User: My target is a winged helix-turn-helix transcriptional regulator from Actinomycetes, and my binder is a nanobody.

Target sequence: MSSAPTAPPEWESVSEMFGSLASPLRVGIIALLLERAMSVAELVDALAVTQPLVSHHLRILREHCLVTGERSGRRVVYRLMDDHVGHIVADALKHAEEHAHRDGVPERSTPDLKESP

Starting nanobody: DVQLVESGGGLVQAGGSLRLSCAASGFPFSVFVMYWGRQAPGKGREWVSGIAGFNGATAYASSVKGRFTISRDNAKNTLYLQMNNLKPEDTALYYCVKSFRGPSSPTDVNDPDDYWGQGTQVTVSS

Backbone model:
């Protein structure tokens, strides 16, 4: 059986990295970490989602070397692995924003408020 | 660089309404919690209402709940505060704030990582 060409290992690594970014929540986590290092509790608070959900997505990002955790006292503080990760996500966000507004097409609004707590 | 420009303030009689706006630039607006703070004459800063970027979750100080509505338009990078049934105690300088905190309620409005705009004055006469 003839095999298909095998991609260079570095292209496969890049492909896997973009796969790990294929989640709005993971994009949001990285975008917050662009500005400062943050603990799980801080990310949970800022994103207004549950801690198990944030922890799950942080594990995926860490496994793909996009973020790193460092113990600081009794908690783990996360940061971007390097500046390359930051630039990639920042540029992607900028590109998405420019494309959404360039043709005058309205972007979907945030959900309406349903009720006060 | 981060820029937050508030507008829509003014003088209004008690029972009236105003809509505040905040034009934001220099950061990925849709990612961040935004909130409105205010400072009455001779008093400290007070959190009024917050809204999350990711899921739009909102929260309100008890003093404004049911009267004020926070909203955001991520396509226009704009934060809003609809203020209804205004009372003299609502008189304050109102600030737009970019925050790393959640939308619910900061325990400390003096977080040095928060970015505050210049504010817009709201004056409610009796």
């Amino acid at each position: 059986m003839s095999s298909a060409p095998t991609a260079p290992p570095e292209w496969e690594s890049v492909s896997e990295m973009f796969g790990s970014l294929a989640s709005p929540l993971r994009v949001g986590i990285i975008a917050l970490l662009l500005e400062r290092a943050m603990s799980v509790a801080e990310l949970v608070d800022a994103l207004a989602v549950t801690q198990p959900l944030v922890s799950h997505h942080l594990r995926i990002l860490r496994e793909h070397c996009l973020v790193t955790g460092e113990r600081s006292g009794r908690r783990v503080v996360y940061r971007l692995m390097d500046d390359h990760v930051g630039h990639i996500v920042a540029d992607a966000l900028k590109h998405a924003e420019e494309h959404a507004h360039r043709d005058g097409v309205p972007e979907r609004s945030t959900p309406d408020l349903k009720e006060s707590p | 660089d981060v820029q937050l420009v508030e507008s829509g303030g003014g003088l209004v009689q008690a029972g009236g309404s105003l809509r505040l706006s905040c034009a934001a630039s220099g950061f990925p607006f849709s990612v961040f919690v935004m909130y409105w703070g205010r400072q009455a004459p001779g008093k400290g800063r007070e959190w009024v209402s917050g809204i999350a970027g990711f899921n739009g979750a909102t929260a309100y100080a008890s003093s404004v709940k049911g009267r004020f509505t926070i909203s955001r338009d991520n396509a226009k990078n704009t934060l809003y505060l609809q203020m209804n049934n205004l009372k003299p105690e609502d008189t304050a300088l109102y600030y737009c704030v970019k925050s790393f905190r959640g939308p619910s309620s900061p325990t400390d409005v003096n977080d040095p990582d928060d970015y505050w705009g210049q504010g817009t004055q709201v004056t409610v006469s009796s």

Where on the target does it sit?

Model: It sits on a set of helices and adjoining loops that mix hydrophobic and charged side chains. Every structure and binding outcome here is a computational prediction, not a measurement. Numbering is sequential along each chain, with no antibody scheme.

In the binder's CDR1, Val31 rests on target Ala31 and Leu32, Phe32 on target Leu32 and Glu35, and Val33 on target Ala46. In CDR2, Phe54 covers target Pro24, Leu25 and Val49, while Asn55 hydrogen-bonds to the backbone of target Ala48. In CDR3, Phe100 lies across target Glu35, Arg36 and Met38, and Lys98 and Asp113 form salt bridges with target Glu35 and Arg36, respectively.

Each substitution is made in the best nanobody so far, called the template.

User: What does p.Gly102Val do in CDR3?

Model: It is predicted to be helpful. Gly102 makes a hydrogen bond from its backbone to target Asp45, whereas valine only grazes that residue. The pose shifts, bringing binder Phe54 against target Leu47. Meanwhile, binder Phe32 leaves target Leu32, binder Pro103 leaves target Ala48, and the Lys98 salt bridge opens.

These contacts do not readily explain the gain, though valine may restrict a loop that glycine leaves flexible. This design becomes the template.

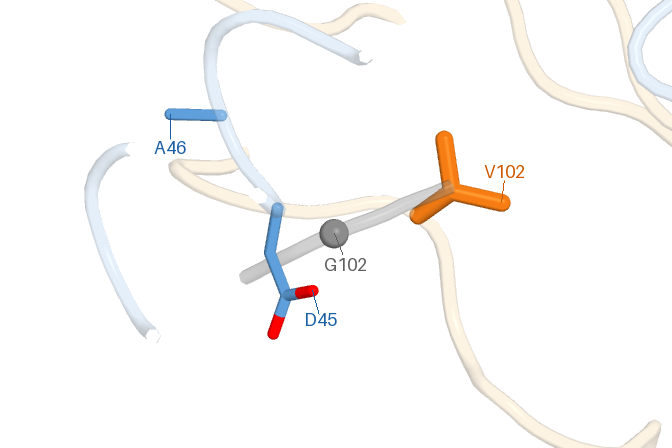
The p.Gly102Val substitution, with the old residue in gray, the new side chain in orange, and target Asp45 and Ala46 in blue. Only one of the repeated predictions is pictured each time, with dashes for its possible hydrogen bonds; a bond that most other predictions lack is treated as absent in the text.

User: And p.Pro28Phe in CDR1?

Model: Predicted binding is stronger. Proline only brushes target Glu35, but phenylalanine reaches another helix and settles against target Ala90, Leu93 and Lys94. These offer a methyl group, a branched hydrocarbon and the nonpolar stem of a lysine, so burying the ring there plausibly explains the benefit. The pose also shifts, restoring binder Phe32 to target Leu32 and binder Lys98 to target Glu35. The template now carries Phe28 and Val102.

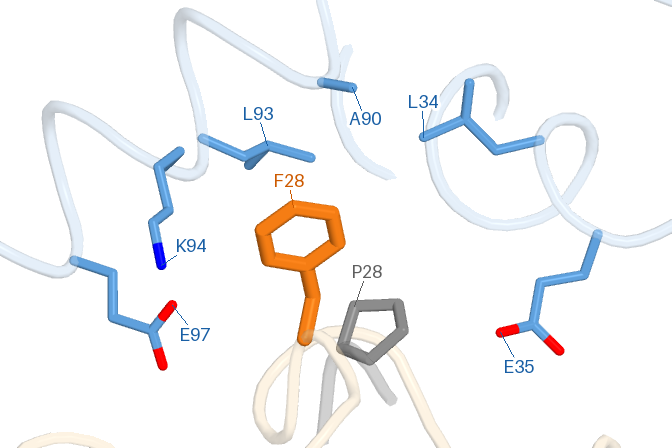
The p.Pro28Phe substitution with target Leu34, Glu35, Ala90, Leu93, Lys94 and Glu97.

User: What about p.Phe54Lys in CDR2 together with p.Arg101Gln in CDR3?

Model: This design is predicted to bind far worse. In the template, Phe54 covers target Pro24, Leu25 and Val49, and Arg101 has only a glancing contact with target Asp45. The new design cannot be placed reliably, so its contacts are unknown. A charged lysine seems ill suited to that hydrophobic patch, but either substitution could be responsible. Neither is kept.

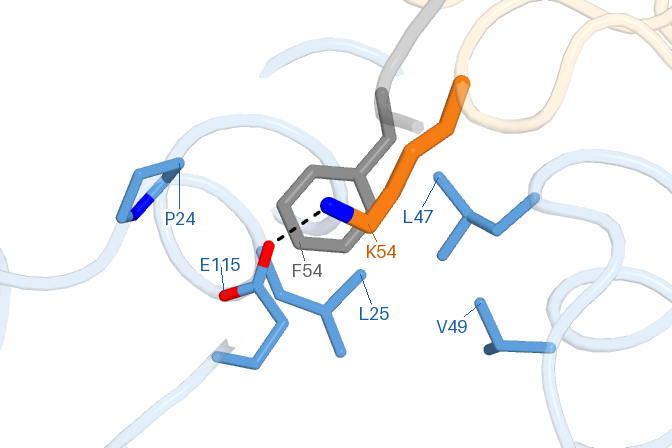
The p.Phe54Lys substitution with target Pro24, Leu25, Leu47 and Val49.

User: How does p.Phe28Trp fare when paired with p.Asn55Met?

Model: The pair underperforms in silico by a wide margin. Trp28 keeps target Leu93 and meets Glu97, but gives up Ala90 and Lys94. Met55 loses asparagine's hydrogen bond to the backbone of target Ala48 and merely skims target Leu47, Val49 and Thr110. The nanobody moves, breaking the hydrogen bond between the backbones of binder Phe100 and target Ala46.

Tryptophan may be too bulky, or methionine may remove a polar anchor, and this design cannot separate the two. The template stands.

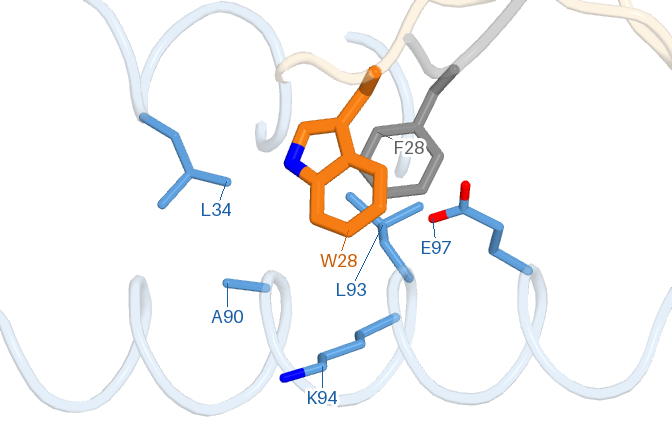
The p.Phe28Trp substitution with target Ala90, Leu93, Lys94 and Glu97.

User: What happens with p.Asn55Phe alone?

Model: Predicted binding is much weaker. Phe55 leans on target Val49, but its ring cannot replace the amide's hydrogen bond to the backbone of target Ala48. As the pose shifts, binder Phe28 loses target Lys94, binder Phe54 loses target Val49, and binder Phe100 loses its backbone bond to target Ala46.

The small, polar asparagine probably helps align the whole interface, and a ring here may compete with neighbouring Phe54 for the same surface. Asn55 stays.

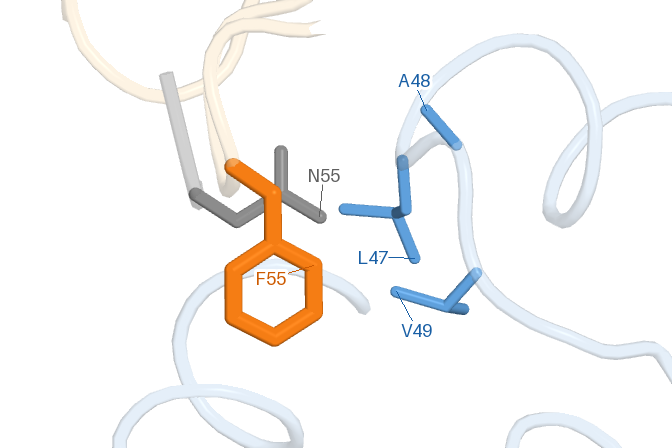
The p.Asn55Phe substitution with target Leu47, Ala48 and Val49.

User: Suppose p.Phe32Leu in CDR1 is combined with p.Phe54Ile in CDR2?

Model: The combination is predicted to be very harmful. Leucine at binder position 32 keeps target Glu35 but loses target Leu32. Ile54 touches target Leu47 in place of Pro24, Leu25 and Val49. In the altered pose, binder Phe28 trades target Lys94 for Leu34, binder Phe100 leaves target Leu32, and framework Asn77 loses its hydrogen bond to target Glu97.

Both replacements are hydrophobic, which suggests that the reach or flat shape of at least one ring matters. The template keeps both phenylalanines.

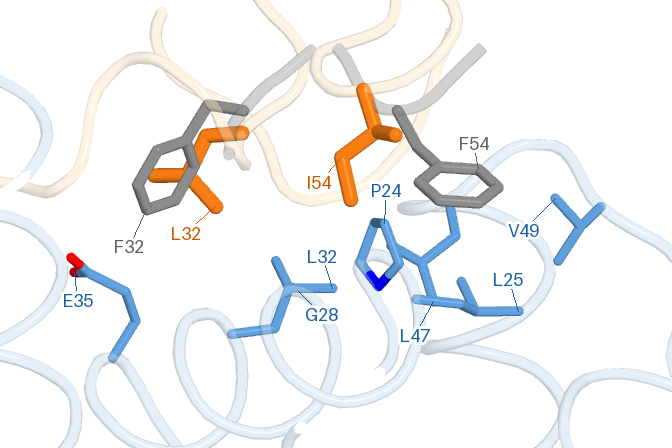
The p.Phe54Ile and p.Phe32Leu substitutions with target Pro24, Leu25, Leu32, Glu35, Leu47 and Val49.

User: What does p.Phe28Leu do?

Model: It is predicted to be harmless, performing about as well as the template. Leucine still rests on target Ala90 and Leu93, though it falls short of Lys94. Binder Phe32 comes off target Leu32, and the salt bridge from binder Lys98 to target Glu35 opens, at no clear net cost. An aliphatic side chain apparently covers enough of this helix to stand in for a ring. With nothing gained, Phe28 remains.

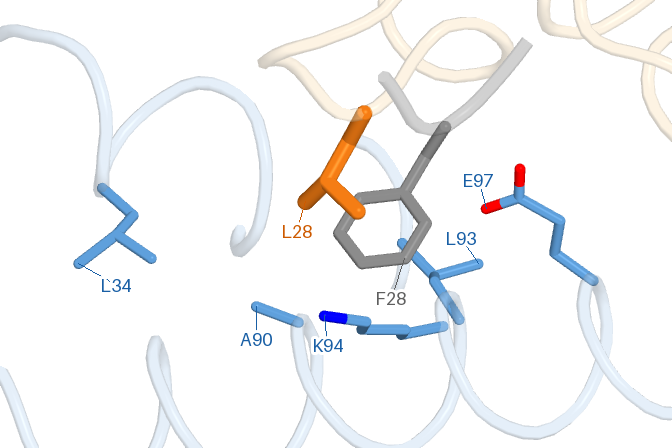
The p.Phe28Leu substitution with target Ala90, Leu93, Lys94 and Glu97.

User: And p.Arg101Pro in CDR3?

Model: The nanobody is predicted to bind much worse. Arg101 hardly meets target Asp45, yet with proline there is no dependable model of the complex. So faint a contact does not explain the loss. Proline restricts the backbone and removes its amide hydrogen, so it may distort the loop. The template retains Arg101.

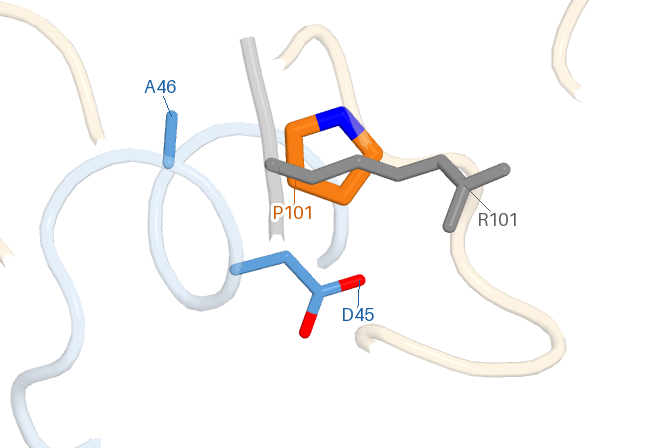
The p.Arg101Pro substitution with target Asp45 and Ala46.

User: What about p.Phe54Arg with p.Asn55Trp, side by side in CDR2?

Model: This design underperforms badly in silico. Arg54 keeps only Pro24 of the target patch under phenylalanine, and Trp55 lies against target Val49 instead of bonding to the Ala48 backbone. The pose changes, with binder Phe28 swapping target Lys94 for Leu34 and binder Phe100 losing its backbone bond to target Ala46.

This resembles p.Asn55Phe, so the ring at position 55 could account for much of the damage, although a charge on the hydrophobic patch may add to it. Neither substitution is carried forward.

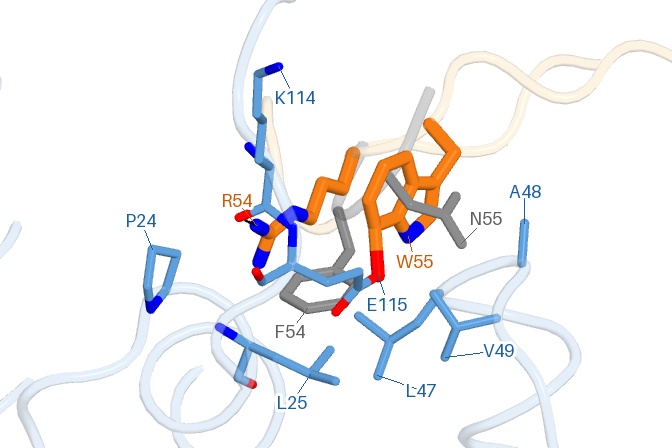
The p.Asn55Trp and p.Phe54Arg substitutions with target Pro24, Leu25, Leu47, Ala48 and Val49.

User: How does p.Phe28Asp compare with the template?

Model: Its predicted binding is far weaker. Phe28 lies on target Ala90, Leu93 and Lys94, while the aspartate design finds no trustworthy placement. Although Lys94 offers an opposite charge, a short carboxylate covers little nonpolar surface and is costly to take out of water, which likely matters more. Phe28 is kept.

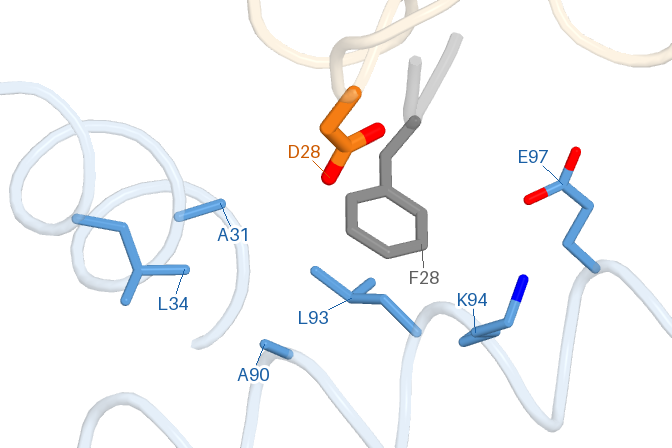
The p.Phe28Asp substitution with target Ala31, Leu34, Ala90, Leu93, Lys94 and Glu97.

User: What about p.Lys98Tyr, at the base of CDR3?

Model: It is predicted to be strongly harmful. Lysine pairs with target Glu35, whereas tyrosine makes no lasting contact with the target, and binder Phe28 also slips off target Lys94. The missing charge may contribute, but the same salt bridge opens with p.Gly102Val and p.Phe28Leu without a net penalty. The bulky ring may therefore also disturb the base of the loop. The template is unchanged.

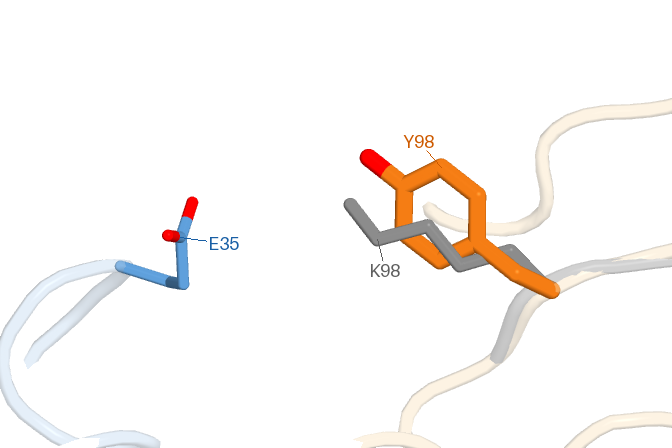
The p.Lys98Tyr substitution with target Glu35.

User: And p.Asp113Ser, toward the other end of CDR3?

Model: Predicted binding is about the same. The salt bridge to target Arg36 becomes a hydrogen bond to the same residue, so a neutral polar partner seems sufficient in this template. Asp113 stays in place.

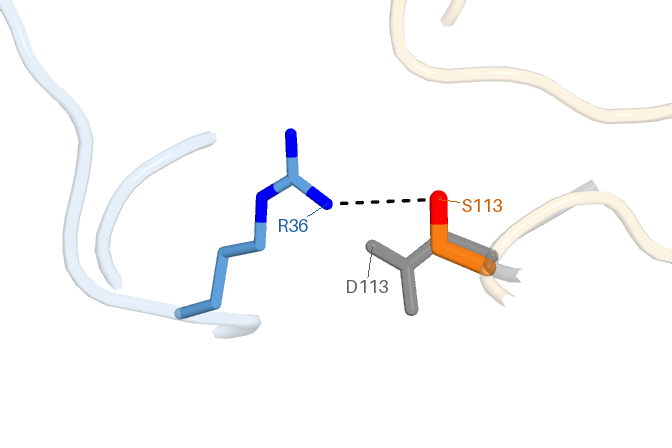
The p.Asp113Ser substitution with target Arg36.

User: What comes of p.Phe100Leu together with p.Asp111Ser, both in CDR3?

Model: This design outperforms the template in silico. Phe100 spreads over target Leu32, Glu35, Arg36 and Met38. Of these, leucine keeps only Met38, and it preserves the backbone hydrogen bond with target Ala46. Binder position 111 has no persistent target contact as either aspartate or serine, and binder Phe32 loses target Leu32.

The contacts alone do not explain the improvement. Leucine may fit more easily beside the charged residues, or serine may favor a useful loop shape, but neither can be credited separately. Both join the template.

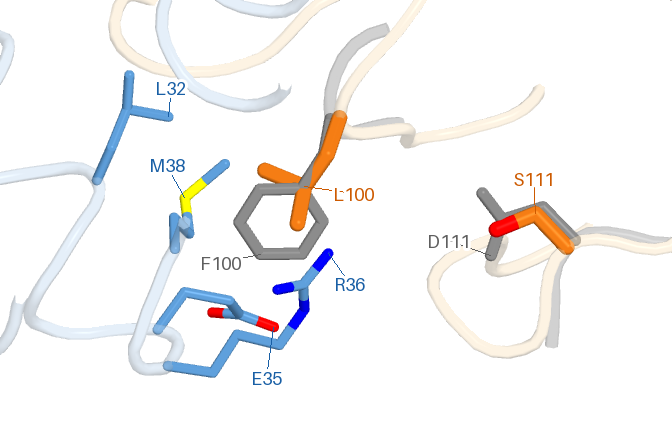
The p.Phe100Leu and p.Asp111Ser substitutions with target Leu32, Glu35, Arg36 and Met38.

User: What does p.Asp113Ser do on this template?

Model: Here it is predicted to be harmful. Aspartate still forms a salt bridge with target Arg36, but serine now scarcely reaches the arginine and makes no hydrogen bond. Perhaps Asp113 matters more once binder Phe100 no longer lies against Arg36, or once nearby binder Asp111 has lost its charge. A substitution tolerated in one background can be costly in another. Asp113 is retained.

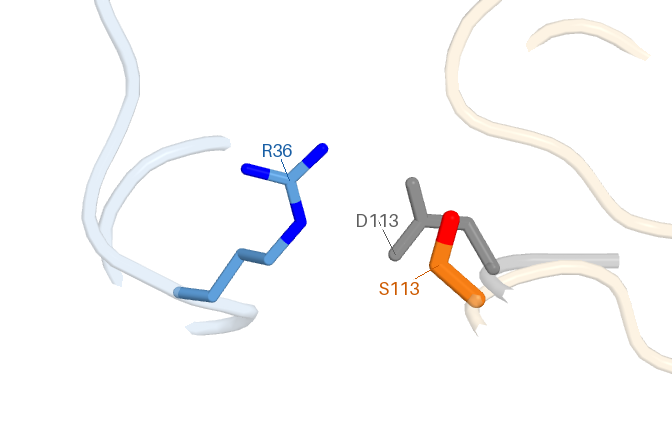
The p.Asp113Ser substitution shown beside target Arg36.

User: How about p.Phe28Tyr?

Model: That design is predicted to bind worse. Tyrosine keeps the ring's contacts with target Leu93 and Lys94, but replaces the packing against Ala90 with a hydrogen bond to its backbone, and the pose shifts. The new bond may not repay the cost of stripping water from the hydroxyl and moving the nanobody to accommodate it. The template keeps Phe28.

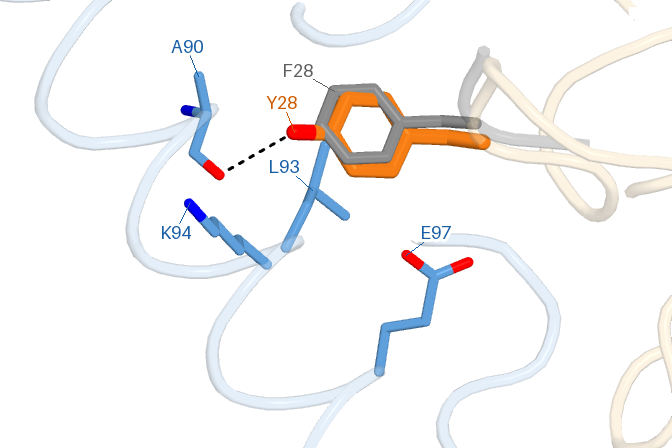
The p.Phe28Tyr substitution with target Ala90, Leu93, Lys94 and Glu97.

User: And p.Lys98Arg?

Model: This substitution is predicted to be harmless, with no clear gain. Arginine forms the same salt bridge with target Glu35 as lysine. Taken with the tyrosine result, this suggests that the position suits a long, flexible, positively charged side chain. Lys98 remains.

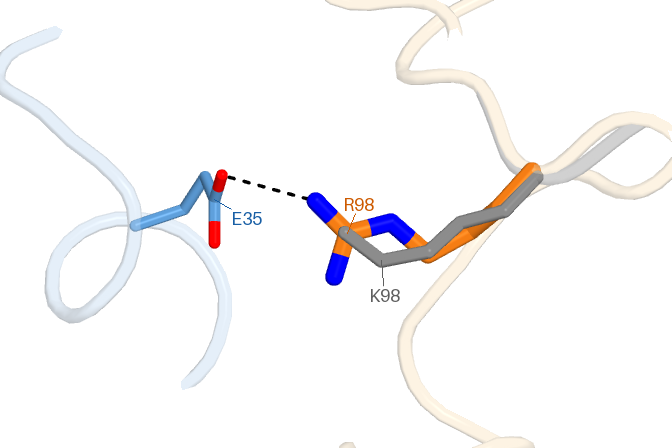
The p.Lys98Arg substitution with target Glu35.

User: Which design is best overall?

Model: It is the template carrying p.Pro28Phe, p.Phe100Leu, p.Gly102Val and p.Asp111Ser. It is predicted to bind far better than the starting nanobody, and its interface is modelled with confidence.

Final sequence: DVQLVESGGGLVQAGGSLRLSCAASGFFFSVFVMYWGRQAPGKGREWVSGIAGFNGATAYASSVKGRFTISRDNAKNTLYLQMNNLKPEDTALYYCVKSLRVPSSPTDVNSPDDYWGQGTQVTVSS

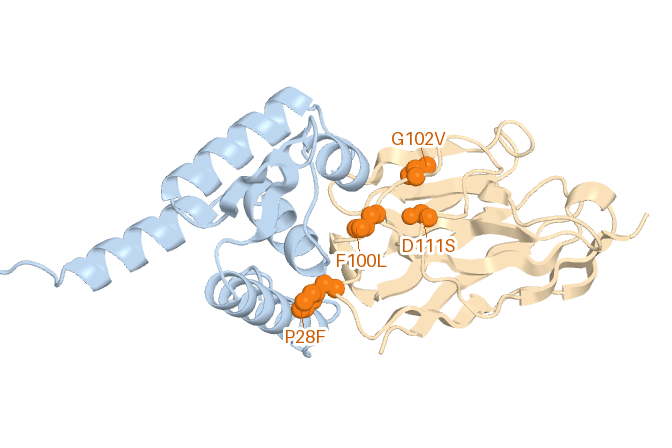
The whole final complex, with the target in pale blue, the binder in pale orange, and side chains that differ from the start as orange spheres.

User: So what does this target want from a binder?

Model: The predictions favor hydrophobic side chains of suitable size, held in register by polar contacts. Binder position 28 suits phenylalanine or leucine against the target helix bearing Ala90 and Leu93. Binder Phe54 covers target Pro24, Leu25, Leu47 and Val49, and its replacements all fare poorly, though always alongside another substitution. Binder Val31, Phe32, Val33 and Leu100 supply further packing, and valine is preferred to glycine at position 102.

Among polar contacts, the predictions favor binder Asn55 at the backbone of target Ala48, lysine or arginine at binder position 98 facing target Glu35, and binder Asp113 facing target Arg36. The best design also has hydrogen bonds from the binder's Leu100 backbone, Asn77 and Ala75 backbone to target Ala46, Glu97 and His101, respectively.

In the binder, the predictions argue against aspartate or tyrosine at position 28, a ring at 55, tyrosine at 98 and proline at 101. Tryptophan at 28 and a positive charge at 54 are suspect, on less direct evidence, and serine at 113 appears tolerable only where it keeps a hydrogen bond to target Arg36.